The target is the pectinesterase inhibitor domain-containing protein from Cuscuta.

Target sequence: MKNSLLLSIIFLFTLAANSTPPSSAAARAAPTKDQTDFVATLCNTTTVLYRKLCRESLSPYAAVVDKNTTVLAHVAVVISLKKANAVAAYVENVTTSTALKECSGHLRDALHEMRRSLRQMKRLAGGGGAAERKKKMATRELVSDVQTWMSAAETDQDNCLDGARVNADVQGQVVALKMLTSNALAMVNAFAGKVAGP

Starting minibinder sequence: MEELKELLGNSENFLEVLKALKEGKDPDAKGLVEIIKNISDESAKKVAKYLKKNKESFSPDAYDFLMVALDVYIEDDE

Folding the sequences together gives this model.
């Protein structure tokens, strides 16, 4: 009896391990080489601190990005916000000390700023081209707001790390979140450079 | 699924893409993005609710891909 259950568990584990690369590839829409190369190029810029993470987290969405810098920044903000929600929920569930309660508060503040950033990114997607000076200046202000809020979110995540004393799992989760937030800000900055052009 | 079919107004291409993703197949990425761009924000929100309720029917990668694509191309927020 135990051998039959153990074989079933090993079989399921083997399938999950072996199917991770094929299942992931089979479950995602296949991007073109140009779409993948666009993401890799932006992830290799000098302003991206976590280049491997940038490629690993954004390349699966290369078809959604479709070689559009604005959409790339939007996707990066979405991915960072999904991680931020998960980390905030985790910390809230394991809160056992004043330091972790303060960290949870900082993560909630970061979520607020990241949600504002996402809403602003959606407004930028609806904007017109760069035909007139007034549109260009309004777009620059909207992008500047996103840069400010994402930077503030990263500061809030740093405040959580400074306040969290000794919980290696929380620390690891918040570090992973900060790395995604940093990369999202770098993609927003790449978009801002395009809008600020001559 | 039958409820989504009525709401999507017989968008057979989108239903076929969702079916392929549930079966672990690779749908055309450009076709999927164009379909998402053309559904209404109301329909897209209902599709997102369906995906959340039926998350276990999709691989984690398929679920994440669809939710990110829908979020990027929905024009209205509540």
């Amino acid at each position: 009896m135990k051998n039959s259950l153990l074989l079933s568990i090993i079989f399921l584990f083997t399938l999950a391990a072996n199917s991770t690369p094929p299942s992931s590839a089979a479950a995602r829409a296949a991007p073109t080489k140009d779409q993948t190369d666009f993401v890799a190029t932006l992830c290799n810029t000098t302003t991206v601190l976590y280049r491997k993470l940038c490629r690993e987290s954004l390349s699966p969405y290369a078809a959604v990005v479709d070689k559009n810098t604005t959409v790339l920044a939007h996707v990066a903000v979405v991915i960072s916000l999904k991680k931020a929600n998960a980390v905030a929920a985790y910390v809230e569930n394991v809160t056992t000390s004043t330091a972790l309660k303060e960290c949870s508060g900082h993560l909630r503040d970061a979520l607020h700023e990241m949600r504002r950033s996402l809403r602003q990114m959606k407004r930028l997607a609806g904007g017109g081209g760069a035909a007139e000076r007034k549109k260009k200046m309004a777009t620059r202000e909207l992008v500047s707001d996103v840069q400010t809020w994402m930077s503030a979110a990263e500061t809030d995540q740093d405040n959580c790390l400074d306040g969290a004393r000794v919980n290696a799992d929380v620390q690891g989760q918040v570090v992973a979140l900060k790395m995604l937030t940093s990369n999202a800000l770098a993609m927003v900055n790449a978009f801002a450079g395009k809008v600020a052009g001559p | 699924m039958e409820e989504l079919k009525e709401l999507l107004g017989n968008s057979e291409n989108f239903l076929e893409v969702l079916k392929a993703l549930k079966e672990g197949k690779d749908p055309d990425a450009k076709g999927l993005v164009e379909i998402i761009k053309n559904i209404s924000d109301e329909s897209a929100k209902k599709v997102a609710k369906y995906l959340k309720k039926n998350k276990e029917s999709f691989s984690p990668d398929a679920y994440d891909f669809l939710m990110v694509a829908l979020d990027v191309y929905i024009e209205d927020d509540e």

All structures and effects on binding described here were computed, and none has been tested by experiment.

## Trial 1: S59M/D61Y/D64N

In the starting design, which served as the first baseline, binder Ser59 and Asp61 grazed target Ala27, while Asp64 in the binder's fifth helix formed a salt bridge with target Lys82. With S59M/D61Y/D64N, the design was predicted to bind much more weakly, and the baseline stood. No reliable pose emerged, so the effects of added bulk and lost negative charge could not be separated.

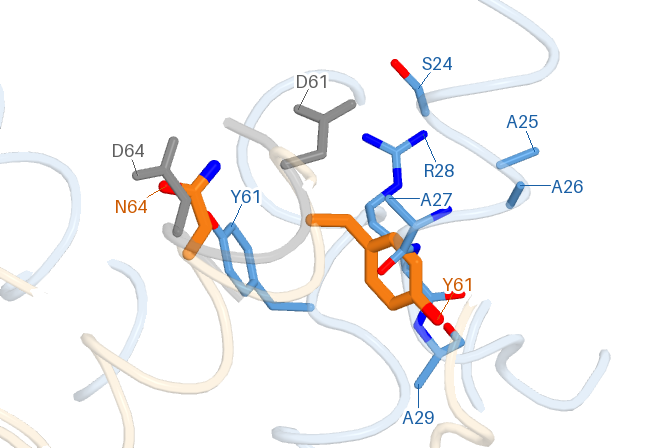
D61Y and D64N overlaid on the earlier pose near target Ala27, Arg28 and Tyr61, with old side chains in gray, new ones in orange and target residues in blue. In every panel, a dashed line is a polar contact in that particular model; some don't hold up in repeat predictions, and the text doesn't count them.

## Trial 2: A62W

Binder Ala62, in the fifth helix, rested against Ala27 of the target. A62W was expected to give a weaker binder and was dropped. The variant could not be placed with confidence, but a site that fitted a methyl group may have lacked room for an indole ring.

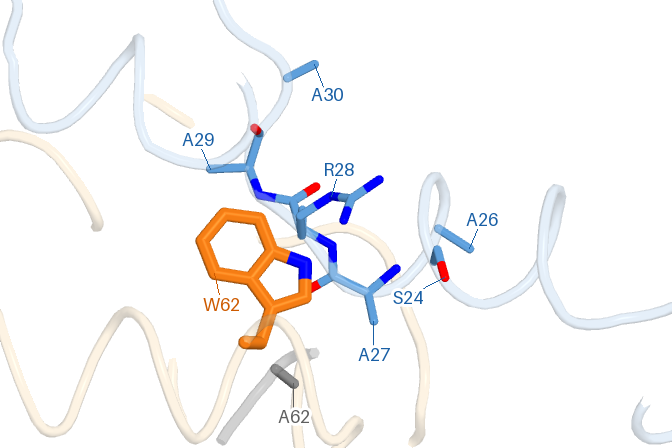
A62W overlaid on the earlier pose beside target Ala26, Ala27 and Arg28.

## Trial 3: K25W/F65Y/V68F

K25W/F65Y/V68F changed a loop lysine that brushed target Ala26 and Ala27, along with two residues of the fifth helix. Phe65 had packed against target Ala29, Tyr61 and Val64, and Val68 against target Tyr61 and Val75. The variant was predicted to bind far more weakly and was discarded. Its pose was uncertain, though enlarging two neighboring side chains could have crowded this hydrophobic patch.

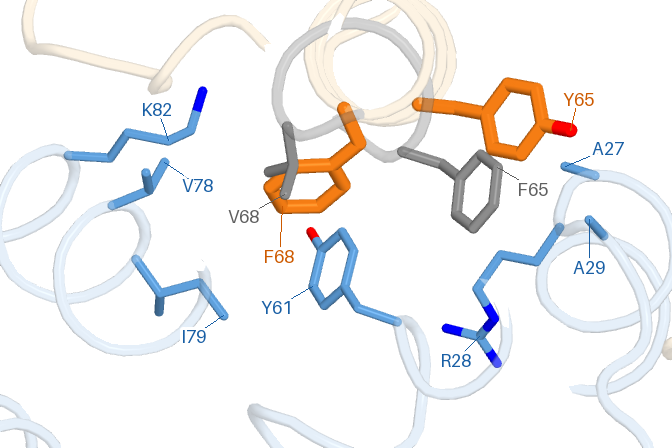
V68F and F65Y superimposed on the earlier pose, with target Ala29, Tyr61, Val78 and Lys82.

## Trial 4: G24L/D26I

G24L/D26I altered a binder loop in which Asp26 lay against target Ala26 and Gly24 only just reached it. Predicted binding was about the same, so the baseline was kept. In a shifted pose, binder Leu24 and Leu21 met target Phe13, while Ile26 grazed target Ala29. The new hydrophobic contacts may simply have offset the packing given up at target Ala26.

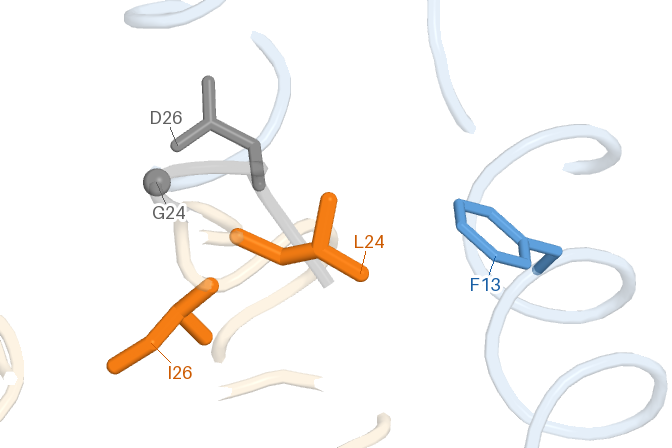
D26I and G24L with target Phe13, the old binder overlaid on the new pose.

## Trial 5: S59E/A69V

Binder Ser59, in a loop, lightly touched target Ala27, and Ala69, in the fifth helix, lightly touched target Val64. The S59E/A69V design was expected to be a weaker binder and was not kept. Without a dependable pose, the cause remained open. The added charge could have contributed, as could valine, whose branched side chain suits a helix less well than alanine's.

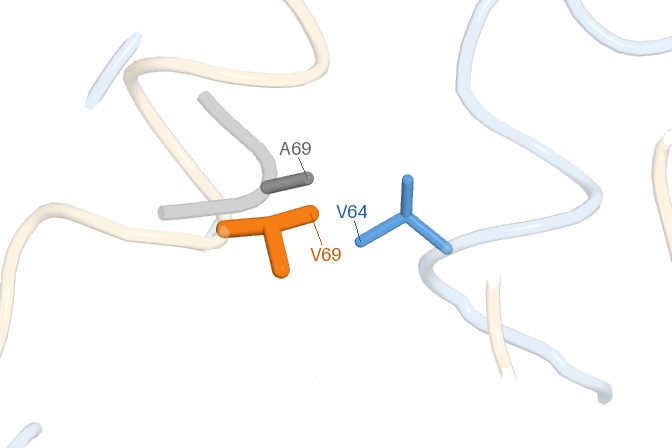
A69V overlaid on the earlier pose next to target Val64.

## Trial 6: K30L/V68A

K30L/V68A replaced Lys30 of the third helix, which had no consistent target partner, and Val68, which sat against target Tyr61 and Val75. The pair was predicted to bind more weakly, leaving the baseline in place. The new contacts were uncertain, but trimming valine to alanine plausibly removed useful hydrophobic packing.

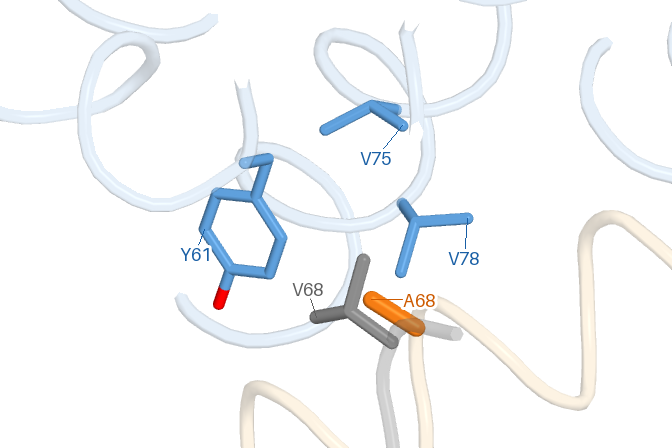
V68A with target Tyr61, Val75 and Val78.

## Trial 7: V68A/D71T

V68A/D71T again shortened the valine facing target Tyr61 and Val75, and also replaced binder Asp71, which paired with target Lys122 one helical turn along. This design was expected to be a much weaker binder and was set aside. It had no trustworthy pose. Threonine cannot form a salt bridge, so the helix may have lost a charged anchor as well as a hydrophobic one.

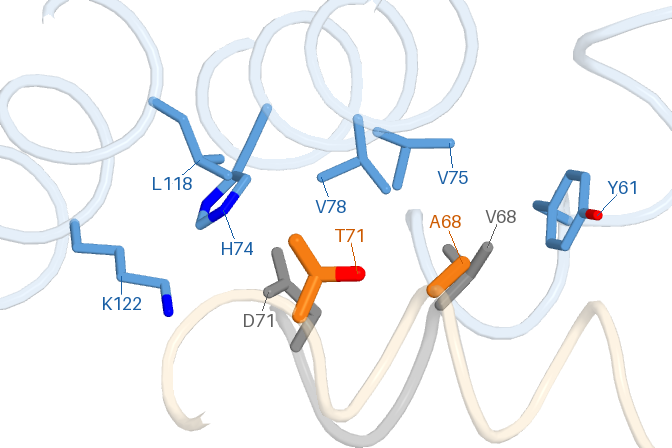
D71T and V68A overlaid on the earlier pose, with target Tyr61, Val75, Val78 and Lys122.

## Trial 8: K25Y/D61P/F65Y

Binder Lys25 skimmed target Ala26 and Ala27, Asp61 skimmed the latter, and Phe65 nestled among target Ala29, Tyr61 and Val64. After K25Y/D61P/F65Y, the design was predicted to bind more weakly and was rejected. Its placement was unreliable. Both variants containing F65Y had lost ground, hinting that a hydroxyl suited this nonpolar site poorly, although neither tested it alone.

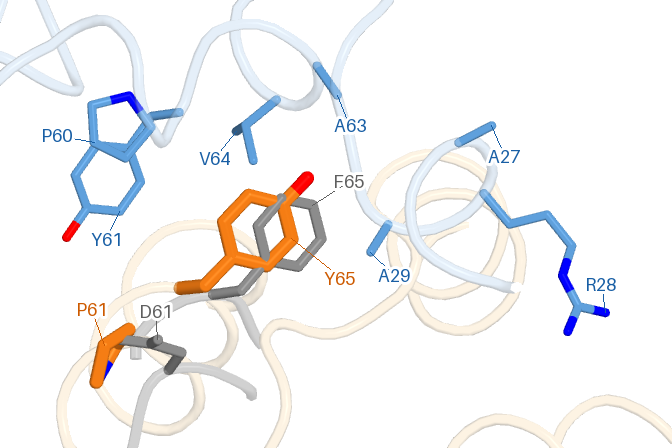
F65Y and D61P near target Ala27, Ala29, Tyr61 and Val64.

## Trial 9: K30E/D77N

K30E/D77N reversed the charge of binder Lys30, which lacked a lasting target contact, and neutralized Asp77, a tail residue that lay against target Lys122 and formed a salt bridge with it. The variant was expected to bind about as well as the baseline and was not adopted. As the pose shifted, Glu30 reached target Thr32 and binder Asp26 met target Arg28, while Asn77 lost contact. The gains and the loss may have cancelled.

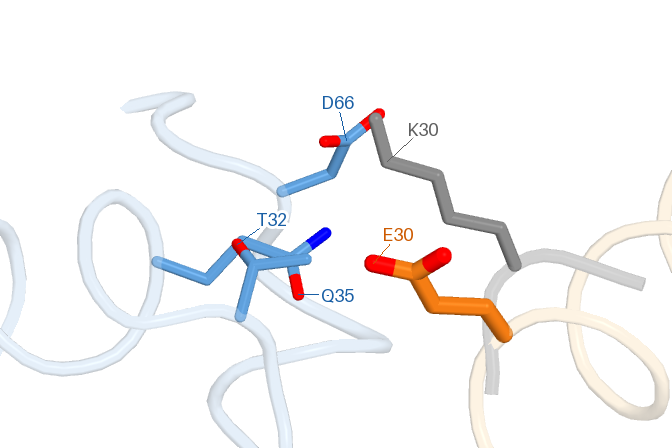
K30E with target Thr32, Gln35 and Asp66.

## Trial 10: K30N

K30N changed only the unengaged lysine of the binder's third helix. The design was predicted to bind more tightly and became the baseline. Asn30 formed a hydrogen bond with target Gln35, and in the adjusted pose binder Asp76 gained a salt bridge with target Lys122. A short, neutral amide that can both donate and accept hydrogen bonds probably suited this polar spot better than a long, flexible lysine.

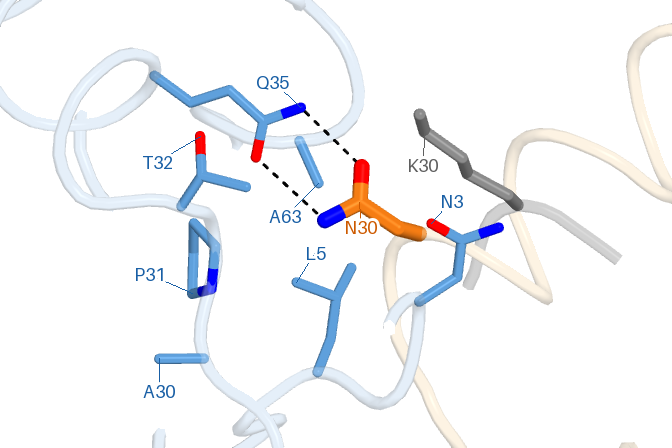
K30N among target Ala30, Pro31, Thr32 and Gln35.

## Trial 11: D28A/P60S/A69V

D28A/P60S/A69V was made with K30N in place. Binder Asp28, in a loop, had grazed target Ala29; in the fifth helix, Pro60 had no regular partner and Ala69 grazed target Val64. The result was expected to be a far weaker binder and was discarded. The substituted positions kept much the same contacts, but the pose moved. Binder Asn30 traded target Gln35 for target Ala29, and binder Val33 left target Ala63 and Val64. The harm therefore seemed indirect, arising from displacement of the third helix.

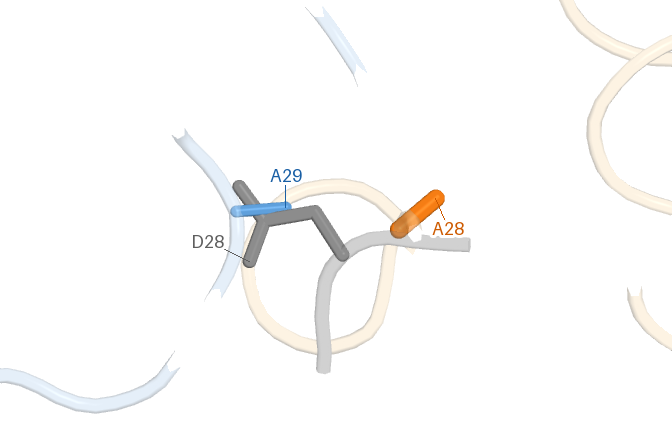
D28A beside target Ala29, the old binder overlaid on the new pose.

## Trial 12: D64A/E75S

D64A/E75S removed two binder carboxylates: Asp64, paired with target Lys82, and loop residue Glu75, which brushed target Gly126 and Gly127. Predicted binding was essentially unchanged, and the baseline stayed. The pose shifted, with Ala64 just reaching target Tyr61, Ser75 making no stable contact and binder Asp76 losing its bridge to target Lys122. Neither lost salt bridge appeared essential in this setting.

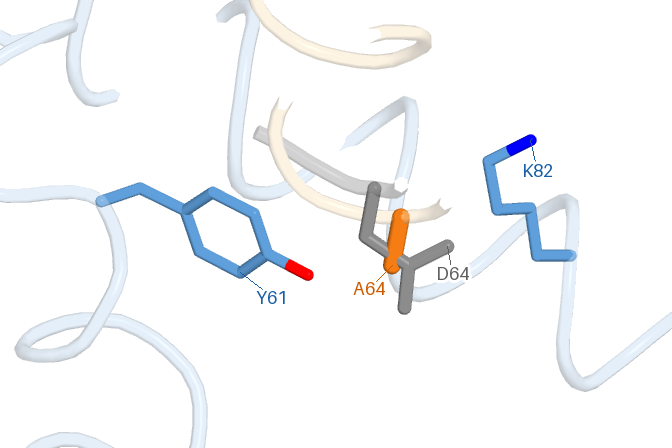
D64A with target Tyr61 and Lys82.

## Trial 13: F65E

In the baseline, the ring of binder Phe65 lay against target Tyr61 and Val64. With F65E alone, the design was predicted to bind much more weakly, so phenylalanine was retained. In the shifted pose, Glu65 still touched target Tyr61 and gained a salt bridge with target Arg28, but both it and binder Val72 lost target Val64. A new charge pair apparently could not make up for the lost hydrophobic packing.

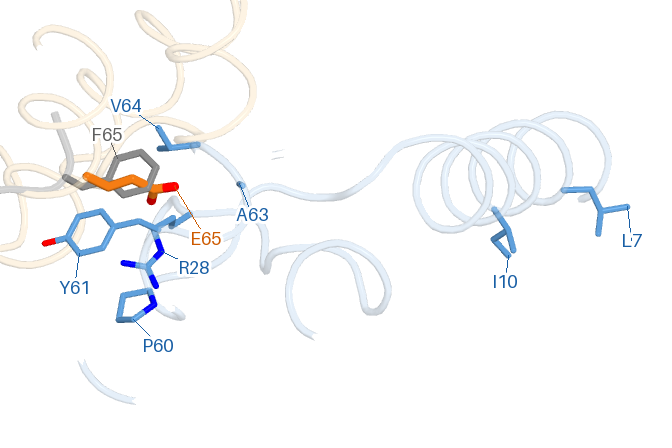
F65E with target Arg28, Tyr61 and Val64.

## Trial 14: V17E/D26E

V17E/D26E changed Val17 in the binder's second helix and Asp26 in a loop, neither of which steadily contacted the target in this baseline. The variant was expected to be a much stronger binder, and both substitutions were carried forward. Glu17 had no consistent partner and Glu26 only grazed target Ala29, so their own contacts did not explain the gain. It may have come from a shift in pose that brought binder Tyr73 against target Gly127 and Gly128.

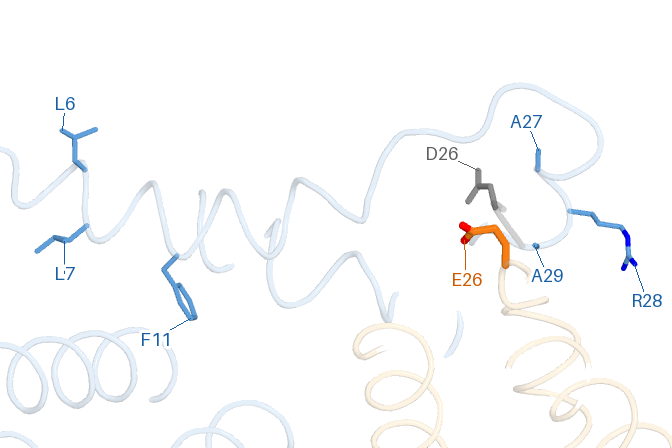
D26E near target Ala27, Arg28 and Ala29.

## Trial 15: V33M/F65W/E75D

Binder Val33 packed against target Ala63 and Val64, and Phe65 shared the latter. Binder Glu75 now touched target Ala131 and paired with target Lys134. The V33M/F65W/E75D design was predicted to bind far more weakly and was dropped. It docked differently, with Met33 on target Tyr61, Val75 and Val78, Trp65 on target Lys82, and Asp75 bridging to target Arg119. The two larger side chains may no longer have fitted around target Val64.

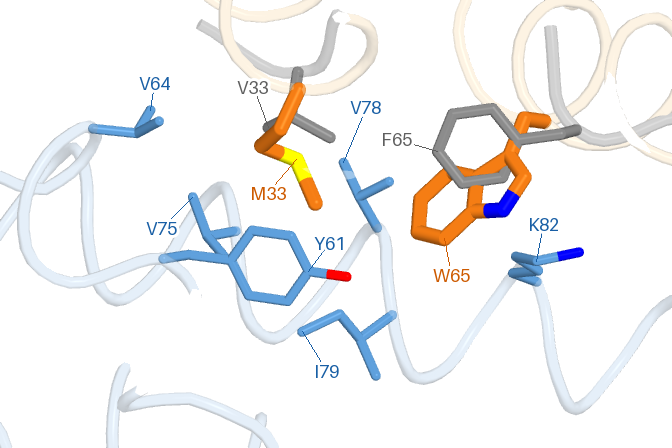
V33M and F65W with target Tyr61, Val75, Val78 and Lys82, the old binder overlaid on the new pose.

## Trial 16: P27W/D28W/D64I

P27W/D28W/D64I replaced the binder's salt-bridge partner for target Lys82 and two loop residues: Pro27, which brushed target Ala29, and Asp28, which brushed target Arg28 and Ala29. A much weaker binder was predicted, and the baseline held. No clear pose was found. Since the bridge had seemed dispensable in trial 12, the adjacent tryptophans or the branched isoleucine were likelier causes than its loss.

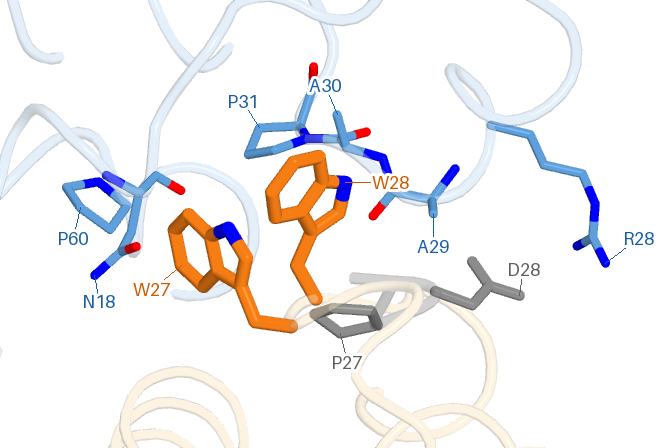
D28W and P27W superimposed on the earlier pose near target Arg28, Ala29, Ala30 and Pro31.

## Trial 17: A29F/D71E/Y73F

Before A29F/D71E/Y73F, Ala29 in the binder's third helix shared a backbone hydrogen bond with the target's own Ala29, and binder Asp71 paired with target Lys122. Binder Tyr73 packed against target Val64, Gly127 and Gly128, and hydrogen-bonded to the backbone of target Val64, Gly128 and Gly129. The variant was predicted to bind more tightly and became the baseline.

Phe29 kept the backbone bond and added packing against target Ala30 and Pro31. Glu71 kept the salt bridge, gained a backbone hydrogen bond to the same lysine and touched target Val78. Phe73 retained only the packing against target Val64. In the shifted pose, binder Val68 reached target Val78 and binder Val72 reached target Val75, while binder Lys37 lost a salt bridge with target Asp66. Broader nonpolar packing probably outweighed the lost contacts, though no single substitution could be credited.

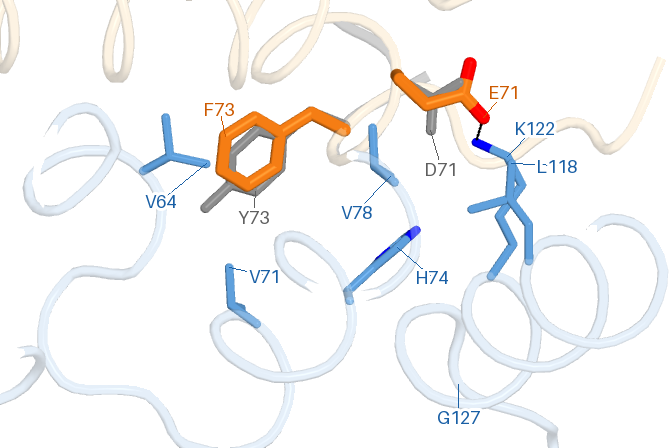
D71E and Y73F with target Val64, Val78, Lys122 and Gly127.

## What the predictions favored

The best design combined V17E/D26E/A29F/K30N/D71E/Y73F. It had a confidently modeled interface and was expected to be a much stronger binder than the starting design.

Final sequence: MEELKELLGNSENFLEELKALKEGKEPDFNGLVEIIKNISDESAKKVAKYLKKNKESFSPDAYDFLMVALEVFIEDDE

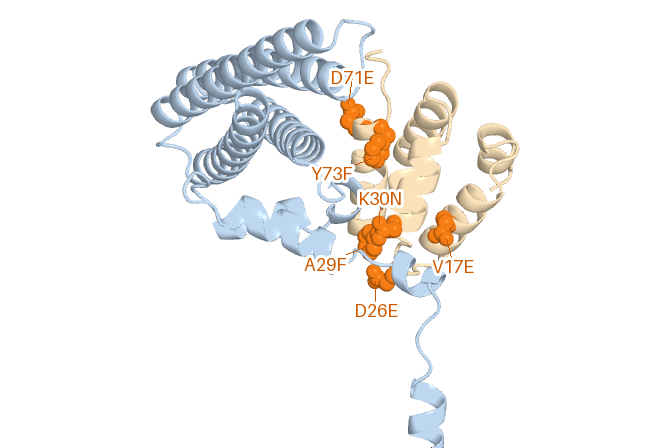
The whole final complex, with the target in pale blue, the binder in pale orange and the side chains that differ from the start as orange spheres.

The predictions favored a closely fitted hydrophobic face over target Tyr61, Ala63, Val64, His74, Val75 and Val78. The binder supplied it with valines at positions 33, 68 and 72 and phenylalanines at 65 and 73. Beside this face, the preferred design placed a carboxylate at position 71 for target Lys122, a small amide at 30 for target Gln35 and the backbone of target Ala30, and an aromatic ring at 29 against target Ala30 and Pro31. Glutamates at binder positions 17 and 26 were favored as a pair, for unclear reasons, whereas the salt bridge from binder Asp64 to target Lys82 appeared optional.

The clearest changes to avoid, each tested alone, were a negative charge at binder position 65 and a bulky ring at 62. Combined substitutions also argued, less directly, against enlarging binder Val33, Phe65 or Ala69, resizing Val68 in either direction, or loading positions 27 and 28 with tryptophan.